Covering a helical face of a tetracyclin repressor-like domain with a nanobody

The surface to be covered is built from helices. Greasy side chains make up much of it, and acidic and basic residues lie among them, so a binder here has to offer both apolar bulk and well-placed charge. The target is the tetracyclin repressor-like C-terminal domain-containing protein from Actinomycetes, and the binder is a nanobody, a single antibody domain that reaches its target mainly through three loops, CDR1, CDR2 and CDR3. Structures and outcomes alike are computed, by scoring interfaces that a model generated, and nothing here has been measured.

Target sequence: MPRTAQQATTAEPTTAGPADLATQANALFAQAIAGPREQLGERLFRMSLTAWENPALRPQLLQKISSATTGEEGAAQLRDHFTALFVDRVGEVVPAPRLRLNAVVAQIVGLIMLRYVMRMEPIASVSVDELVDTFAPTVQRHLDAAQDLSGPDPTPSTPQIPGD
Starting design: EVQLQASGGGLVQAGGSLRLSCAASRSTINGFRNGWYRQAPGKQRELVASIYFDDFTKYPDSVKGRFAISRDNAENTVYLQMNSLKPEDTAVYYCNTLDFLFDSFWGQGTQVTVSS

Predicted starting complex, target first:
């Protein structure tokens, strides 16, 4: 659903610099981790796409991706950032194993690579809402440690995917 | 560009205390996460304290209860209070800031030496 009503405010467009955008990103992240858990995957996905859909930020973000593929310093920098976001902060509010948190990162990075680097169709052109609808359920599954969506009365523990 | 300046190191006897400071030269120290790392000779750099933009803090077990990170946004400075220091805390201490745009900014290190 387009958000044109929010853009139709009569406020003068701000000349957002990197500090303003970082403040907005922190607020989006805070909202993502504070809301209901069953929609955490959607909010994390939207937070990531908000940054990447911004044409003022995308070239800088692409440089970080490129640096990570050409040297250990760039790789360590990206690893440190994703660890801080998803292992430290998301992991504090969601008791998921670290490998599941890594799986969330893998989905986000994979989408970024297909849409913004490889420009693979149709993923490069579909709307953000359609991307979220398609990918957020998979991200949410990784965040739902042993969650039984069929009801509140759990059967005696049968291991889900990791019990195979 | 963000410039970080760490200070407050020195020589202290075991059981003593030190307070490290990390001042930013630009308008904000409150990126996504501010951290203190340490590196002893021959060892890998180790994160010993984190404070996030929302004041959530985190410490490894090796320093939990002895180290406390804090931030003063008005002074644009992050602090590390180190109490009950042990010789194994001897290292060069570095501060850093991560922002949401995947930039990492490091300060110069400050030497902490804890004598037995």
């Amino acid at each position: 659903m387009p958000r044109t009503a929010q853009q139709a405010t009569t406020a003068e467009p701000t000349t957002a610099g990197p500090a303003d955008l970082a403040t907005q990103a922190n607020a989006l992240f805070a909202q993502a981790i504070a809301g209901p858990r069953e929609q955490l995957g959607e909010r994390l996905f939207r937070m990531s796409l908000t940054a990447w859909e911004n044409p003022a930020l995308r070239p800088q973000l692409l440089q970080k991706i490129s640096s990570a593929t050409t040297g250990e310093e760039g790789a360590a920098q990206l690893r440190d950032h994703f660890t801080a976001l998803f292992v430290d902060r998301v992991g504090e509010v969601v008791p998921a194993p670290r490998l599941r948190l890594n799986a969330v990162v893998a989905q986000i990075v994979g989408l970024i690579m297909l849409r913004y680097v490889m420009r693979m169709e149709p993923i490069a052109s579909v709307s953000v809402d359609e991307l979220v609808d398609t990918f957020a359920p998979t991200v949410q599954r990784h965040l739902d440690a042993a969650q039984d969506l069929s009801g509140p009365d759990p059967t005696p523990s049968t291991p889900q995917i990791p019990g195979d | 560009e963000v410039q970080l300046q760490a200070s407050g190191g020195g020589l202290v006897q075991a059981g003593g205390s030190l307070r490290l400071s990390c001042a930013a030269s630009r308008s904000t120290i409150n990126g996504f996460r501010n951290g203190w790392y340490r590196q002893a000779p021959g060892k890998q750099r180790e994160l010993v304290a984190s404070i996030y933009f929302d004041d959530f803090t985190k410490y490894p077990d090796s320093v939990k209860g002895r180290f406390a990170i804090s931030r003063d946004n008005a002074e644009n400075t992050v602090y590390l209070q180190m109490n009950s220091l042990k010789p194994e805390d001897t290292a060069v201490y570095y501060c850093n800031t991560l922002d949401f745009l995947f930039d990492s900014f490091w300060g110069q290190g400050t030497q902490v030496t804890v004598s037995s």

Numbering runs sequentially along each chain. On the target, Phe29, Ala84 and Leu85 belong to the greasy part, Asp88, Arg89 and Glu92 form a charged stretch, and Leu61, Lys64, Leu78 and His81 make a mixed patch. In the starting model, CDR1 and CDR2 cover the first two areas and CDR3 reaches the third. Each round tests a substitution on the best design so far.

Problem: Leu98 opens the stretch of CDR3 that meets the target. What does L98I do, swapping one apolar side chain for another of equal size but different branching?

Solution: L98I is expected to hurt, so the starting design stays the best so far. Leu98 packs against the target's His81, and Ile98 still does. The binder's Tyr52 loses its hydrogen bond to the target's Asp88, but that is some way from the change, and the contacts don't fully explain the result.

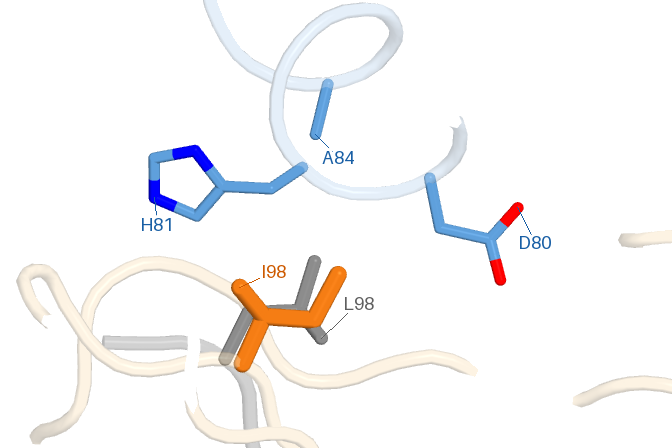
Close-up of L98I, with the old side chain in gray, the new one in orange and the target's Asp80, His81 and Ala84 in blue. Here and below, any dashes link polar atoms that lie close in one sampled model; some don't hold up in repeat predictions, and the text doesn't count them.

Problem: Tyr52 sits in CDR2, facing the target's Ala84, Asp88 and Arg89. What happens with Y52N, which puts a small polar amide in place of an aromatic ring?

Solution: The predicted effect is strongly negative, and Tyr52 stays. Tyr52 packs on Ala84 and Arg89 and hydrogen-bonds to Asp88. With Asn52 the model finds no placement it can trust, so there are no new contacts to read. The likely reason is the loss of the broad aromatic surface.

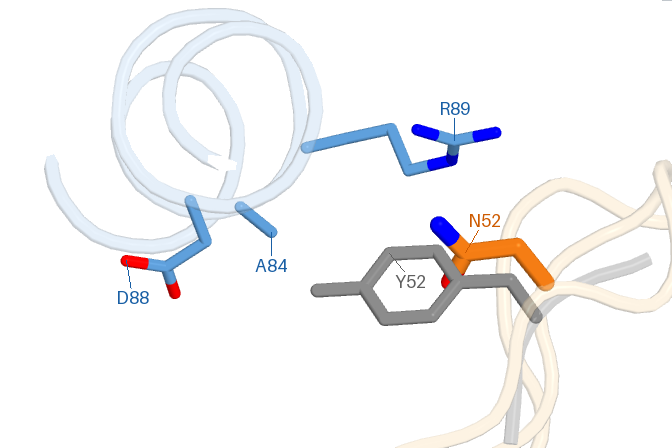
Close-up of Y52N beside the target's Ala84, Asp88 and Arg89.

Problem: What does Y52S do at the same CDR2 position, where serine keeps a hydroxyl but has no ring?

Solution: Y52S is expected to hurt badly, and the best design so far is unchanged. Tyr52's packing on Ala84 and Arg89 and its hydrogen bond to Asp88 have no dependable replacement, because the binding pose is again too uncertain to interpret. A hydroxyl on so small a side chain probably can't make up for the missing ring.

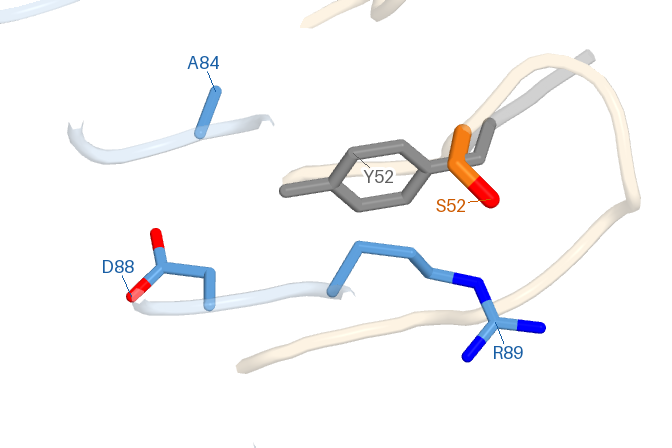
Close-up of Y52S beside the target's Ala84, Asp88 and Arg89.

Problem: Asp54, also in CDR2, lies near the target's Arg89. What does D54W do, exchanging a negative charge for a large neutral aromatic?

Solution: It is expected to hurt a great deal, so Asp54 is kept. Asp54 forms a salt bridge with Arg89. Trp54 has no charge with which to form one, which may be the cause, although the model settles on no reliable pose for this variant.

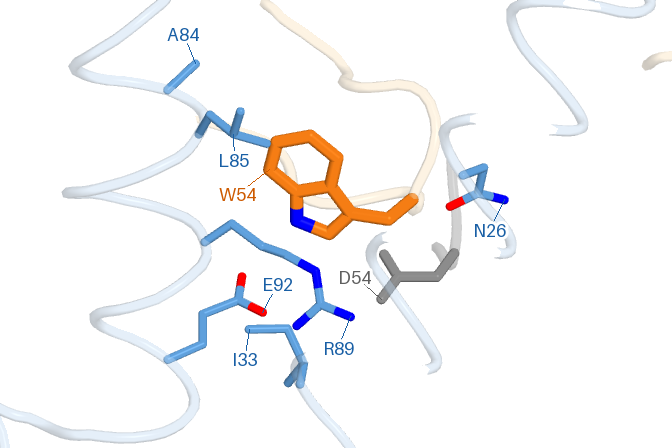
Close-up of D54W, with the target's Asn26, Ile33, Ala84, Leu85, Arg89 and Glu92.

Problem: Back at position 52, what does Y52F do, keeping the ring and removing only its hydroxyl?

Solution: Y52F is expected to help, and it becomes the best design so far. Tyr52 packs on Ala84 and Arg89 and hydrogen-bonds to Asp88; Phe52 gives up that bond but packs on all three. Elsewhere, the binder's Phe100 loses its contact with the target's Met47. The ring seems to matter more here than the hydroxyl.

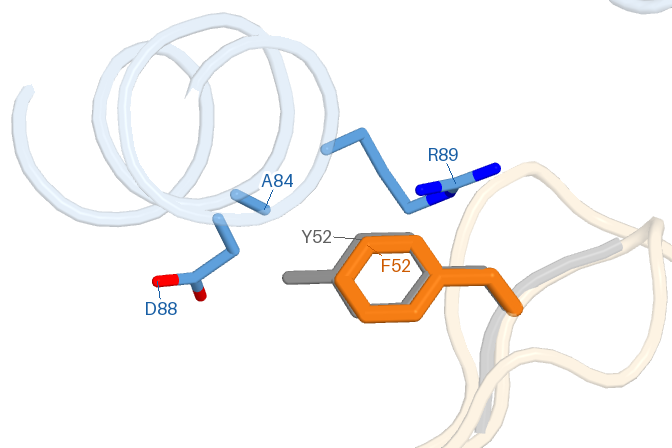
Close-up of Y52F, the old binder laid onto the new pose, with the target's Ala84, Asp88 and Arg89.

Problem: Phe102 is in CDR3, set among the target's Leu61, Lys64, Leu78, His81 and Phe82. With Phe52 now in place, what does F102Y do by adding a hydroxyl to the ring?

Solution: F102Y is predicted to make next to no difference, and Phe102 stays. Tyr102 keeps the packing on Leu61, Lys64, Leu78 and His81 but not on Phe82, and it gains a hydrogen bond to the target's Trp52. Its backbone still hydrogen-bonds to Gln77. The pose shifts, and the gain and loss may roughly cancel.

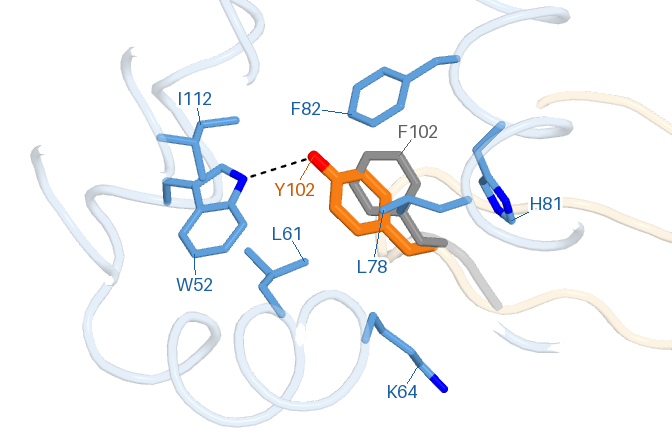
Close-up of F102Y, with the target's Trp52, Leu61, Lys64, Leu78, His81, Phe82 and Ile112.

Problem: Ser104 comes at the end of the CDR3 contact stretch, beside the target's Gln77. What does S104G do by removing its side chain?

Solution: The predicted effect is negative, and the Y52F design remains the best so far. Ser104 packs on Gln77, while Gly104 has no lasting contact with the target. The pose also moves: the binder's Phe102 loses Leu61, Lys64 and Leu78 and gains Gln60, and Leu101 gains Ala25. The disturbed packing of Phe102 may matter more than the serine contact itself.

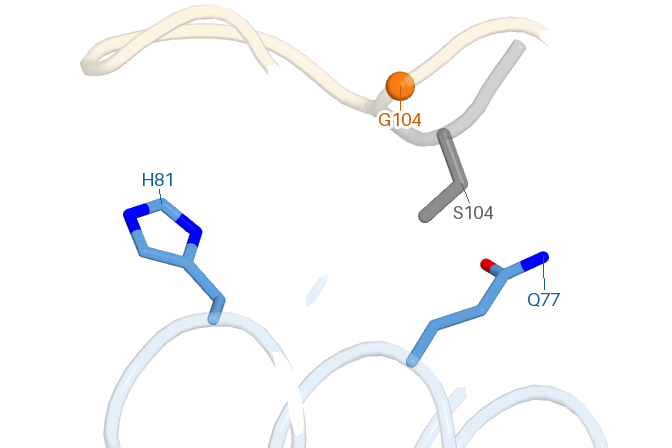
Close-up of S104G beside the target's Gln77 and His81.

Problem: Phe32, in CDR1, faces the target's Phe29, Ala84 and Leu85. What does F32D do, placing a negative charge there?

Solution: F32D is expected to hurt, so it is not carried forward. Phe32 packs on all three of those residues; Asp32 keeps only Leu85 and adds a hydrogen bond to His81. The pose shifts, and the backbone of the binder's Asp103 loses its own hydrogen bond to His81. A charged side chain is probably a poor match for such an apolar patch.

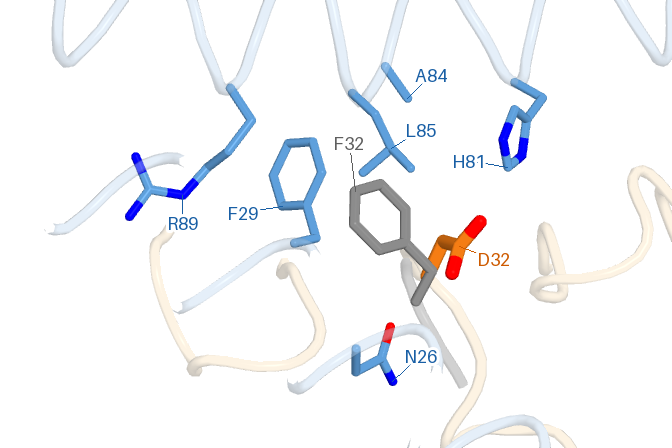
Close-up of F32D, with the target's Asn26, Phe29, His81, Ala84, Leu85 and Arg89.

Problem: L98I returns, this time on the design carrying Phe52. Does the same CDR3 substitution behave as it did on the starting design?

Solution: It does: L98I is again expected to hurt, and Leu98 stays. In this background Leu98 packs on the target's Asp80 and His81, and Ile98 keeps only His81. The pose shifts and Ser104 loses Gln77. As both side chains are equally greasy, shape is a more likely cause than polarity.

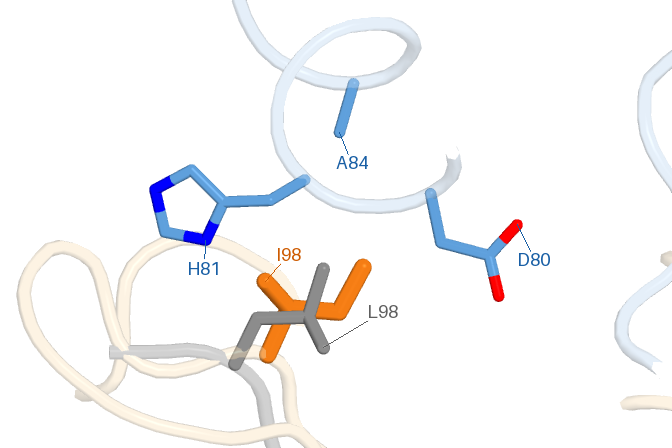
Close-up of L98I on the Phe52 design, with the target's Asp80, His81 and Ala84.

Problem: D54W also gets a second test with Phe52 present. Does the CDR2 loop now accept tryptophan opposite the target's Arg89?

Solution: No, the substitution is again expected to hurt severely, and Asp54 remains. The salt bridge from Asp54 to Arg89 has no visible substitute, since the model once more gives no trustworthy pose. The missing negative charge is still the simplest explanation.

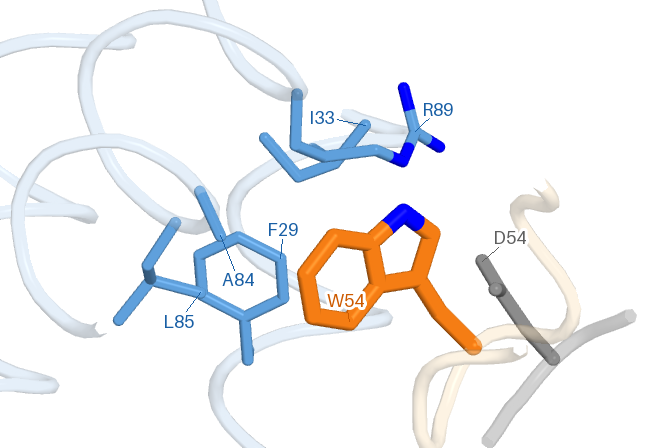
Close-up of D54W on the Phe52 design, with the target's Phe29, Ile33, Ala84, Leu85 and Arg89.

Problem: What does D54E do at this position, keeping the negative charge on a slightly longer side chain?

Solution: D54E is predicted to leave binding about where it was, and the best design so far keeps Asp54. Glu54 makes the same salt bridge with Arg89. Around it the pose shifts: the binder's Lys58 gains a salt bridge with Glu92, while Phe32 trades Phe29 for His81. Retaining the charge probably explains why so little changes.

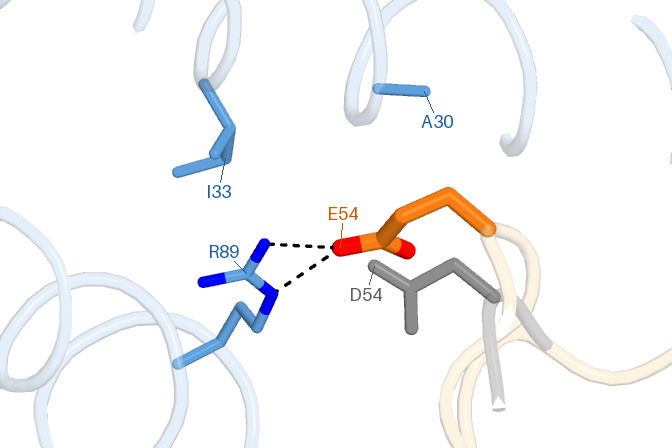
Close-up of D54E, with the target's Ala30, Ile33 and Arg89.

Problem: Asn30 is in CDR1, toward the edge of the interface. What does N30G do by taking its side chain away?

Solution: The expected effect is negligible, and Asn30 is retained. Asn30 makes only a glancing contact with the target's Asn26, and so does Gly30. A side chain that contributes so little can probably be lost cheaply.

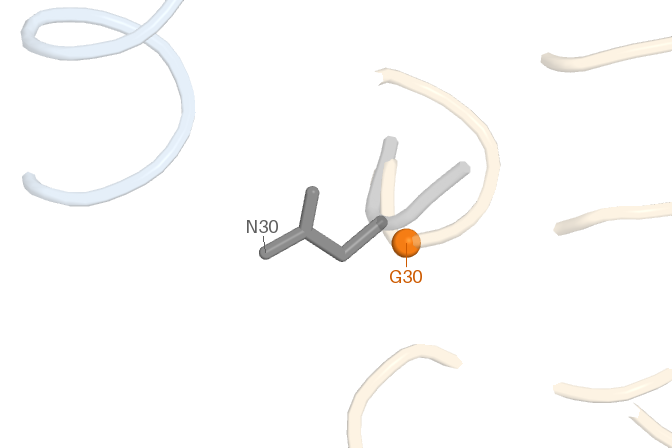
Close-up of N30G, where no target residue is close enough to be drawn.

Problem: Lys58, in CDR2, faces the target's Asp88. What does K58N do, replacing a positive charge with a neutral amide?

Solution: K58N is expected to hurt, and Lys58 stays. Lys58 packs on Asp88 and forms a salt bridge with it, whereas Asn58 only grazes that residue. The loss of a positive charge opposite an acidic one is the likely reason.

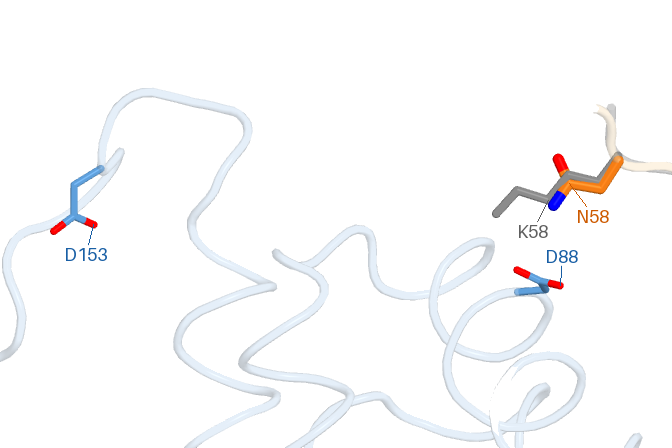
Close-up of K58N beside the target's Asp88 and Asp153.

Problem: At CDR1 position 32, what does F32L do, staying apolar but giving up the ring for a smaller side chain?

Solution: The predicted effect is positive, and the best design so far now carries Leu32 as well as Phe52. Phe32 packs on Phe29, Ala84 and Leu85; Leu32 packs on His81 and Leu85. As the pose shifts, the binder's Phe53 gains Ile33, Leu85 and Arg89, though Lys58 no longer packs on Asp88. The smaller side chain may let its neighbor Phe53 settle more fully.

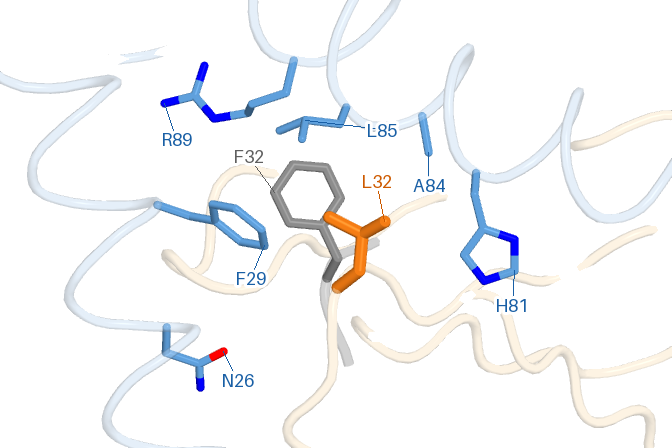
Close-up of F32L, with the target's Asn26, Phe29, His81, Ala84, Leu85 and Arg89.

Problem: What does F102G do in CDR3, removing the whole ring from the mixed patch?

Solution: F102G is expected to hurt, so Phe102 is kept. Phe102 packs on Leu61, Lys64, Leu78, His81 and Phe82, with a backbone hydrogen bond to Gln77; Gly102 has only faint contact with Lys64 and His81. The shifted pose gains a salt bridge from the binder's Arg33 to Asp80 and new Phe100 contacts with His81 and Leu85, but Leu32 loses His81 and Phe53 loses Leu85 and Arg89. The new contacts apparently don't repay the lost apolar surface.

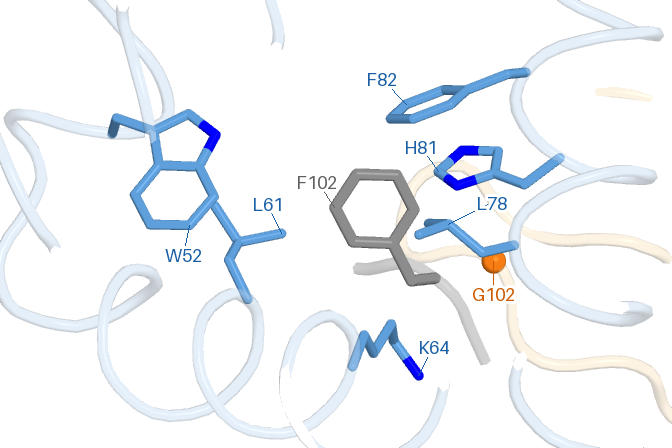
Close-up of F102G, with the target's Trp52, Leu61, Lys64, Leu78, His81 and Phe82.

Problem: Phe100, in CDR3, lies against the target's Ala25, Asn26 and Phe29. What does F100Y do by adding a hydroxyl there?

Solution: F100Y is expected to help and becomes the best design so far. Tyr100 keeps all three contacts, adds Ala22 and gains a hydrogen bond to Asn26. The binder's Thr28 also reaches Ala19, while Leu101 loses Leu57 and the backbone of Phe102 loses its hydrogen bond to Gln77. A ring with a polar group probably suits a spot that is greasy but includes an asparagine.

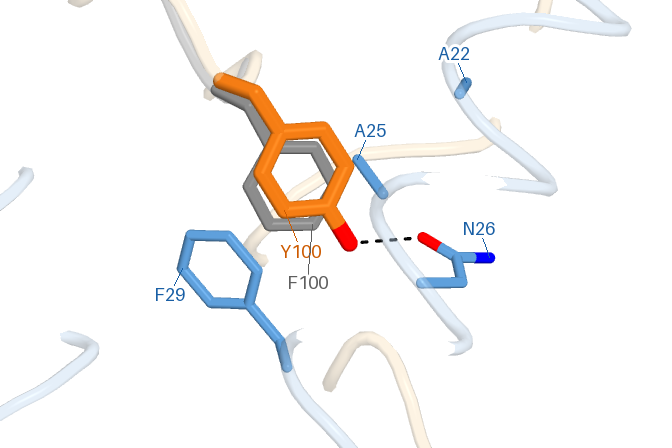
Close-up of F100Y, with the target's Ala22, Ala25, Asn26 and Phe29.

The overall best design is therefore the start plus Y52F + F32L + F100Y, and it is predicted to bind far better than the start.

Final design: EVQLQASGGGLVQAGGSLRLSCAASRSTINGLRNGWYRQAPGKQRELVASIFFDDFTKYPDSVKGRFAISRDNAENTVYLQMNSLKPEDTAVYYCNTLDYLFDSFWGQGTQVTVSS

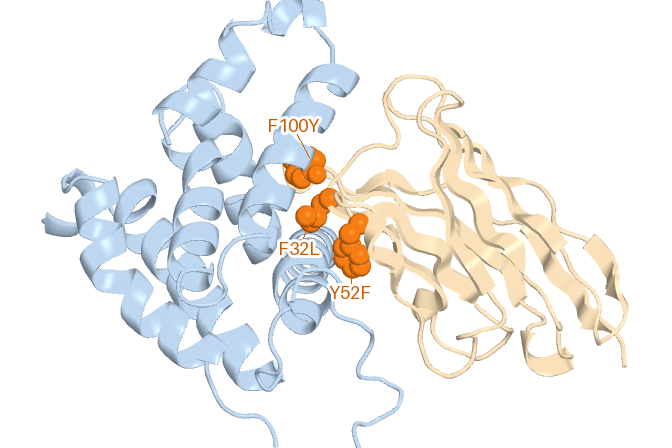
The whole final complex, with the target in pale blue, the binder in pale orange and the side chains that differ from the start as orange spheres.

What does this target want from a binder? The predictions favor an aromatic, ideally phenylalanine, at position 52, against Ala84, Asp88 and Arg89; small polar side chains there are to be avoided. Position 54 needs a negative charge for Arg89, from aspartate or glutamate, and not tryptophan. Position 58 favors lysine near Asp88, and neutral asparagine does worse. Position 32 should be apolar, with leucine ahead of phenylalanine and aspartate a poor choice.

In CDR3, tyrosine is preferred over phenylalanine at position 100, beside Asn26. Position 102 needs an aromatic for the mixed patch: phenylalanine and tyrosine come out about equal, and glycine loses out. Leucine is favored over isoleucine at 98, though the contacts only partly show why, and serine over glycine at 104, where a shifting pose blurs the cause. Position 30 tolerates glycine. Leu32 and Tyr100 were each tested only on top of earlier changes, so their benefit on the starting design alone is unknown.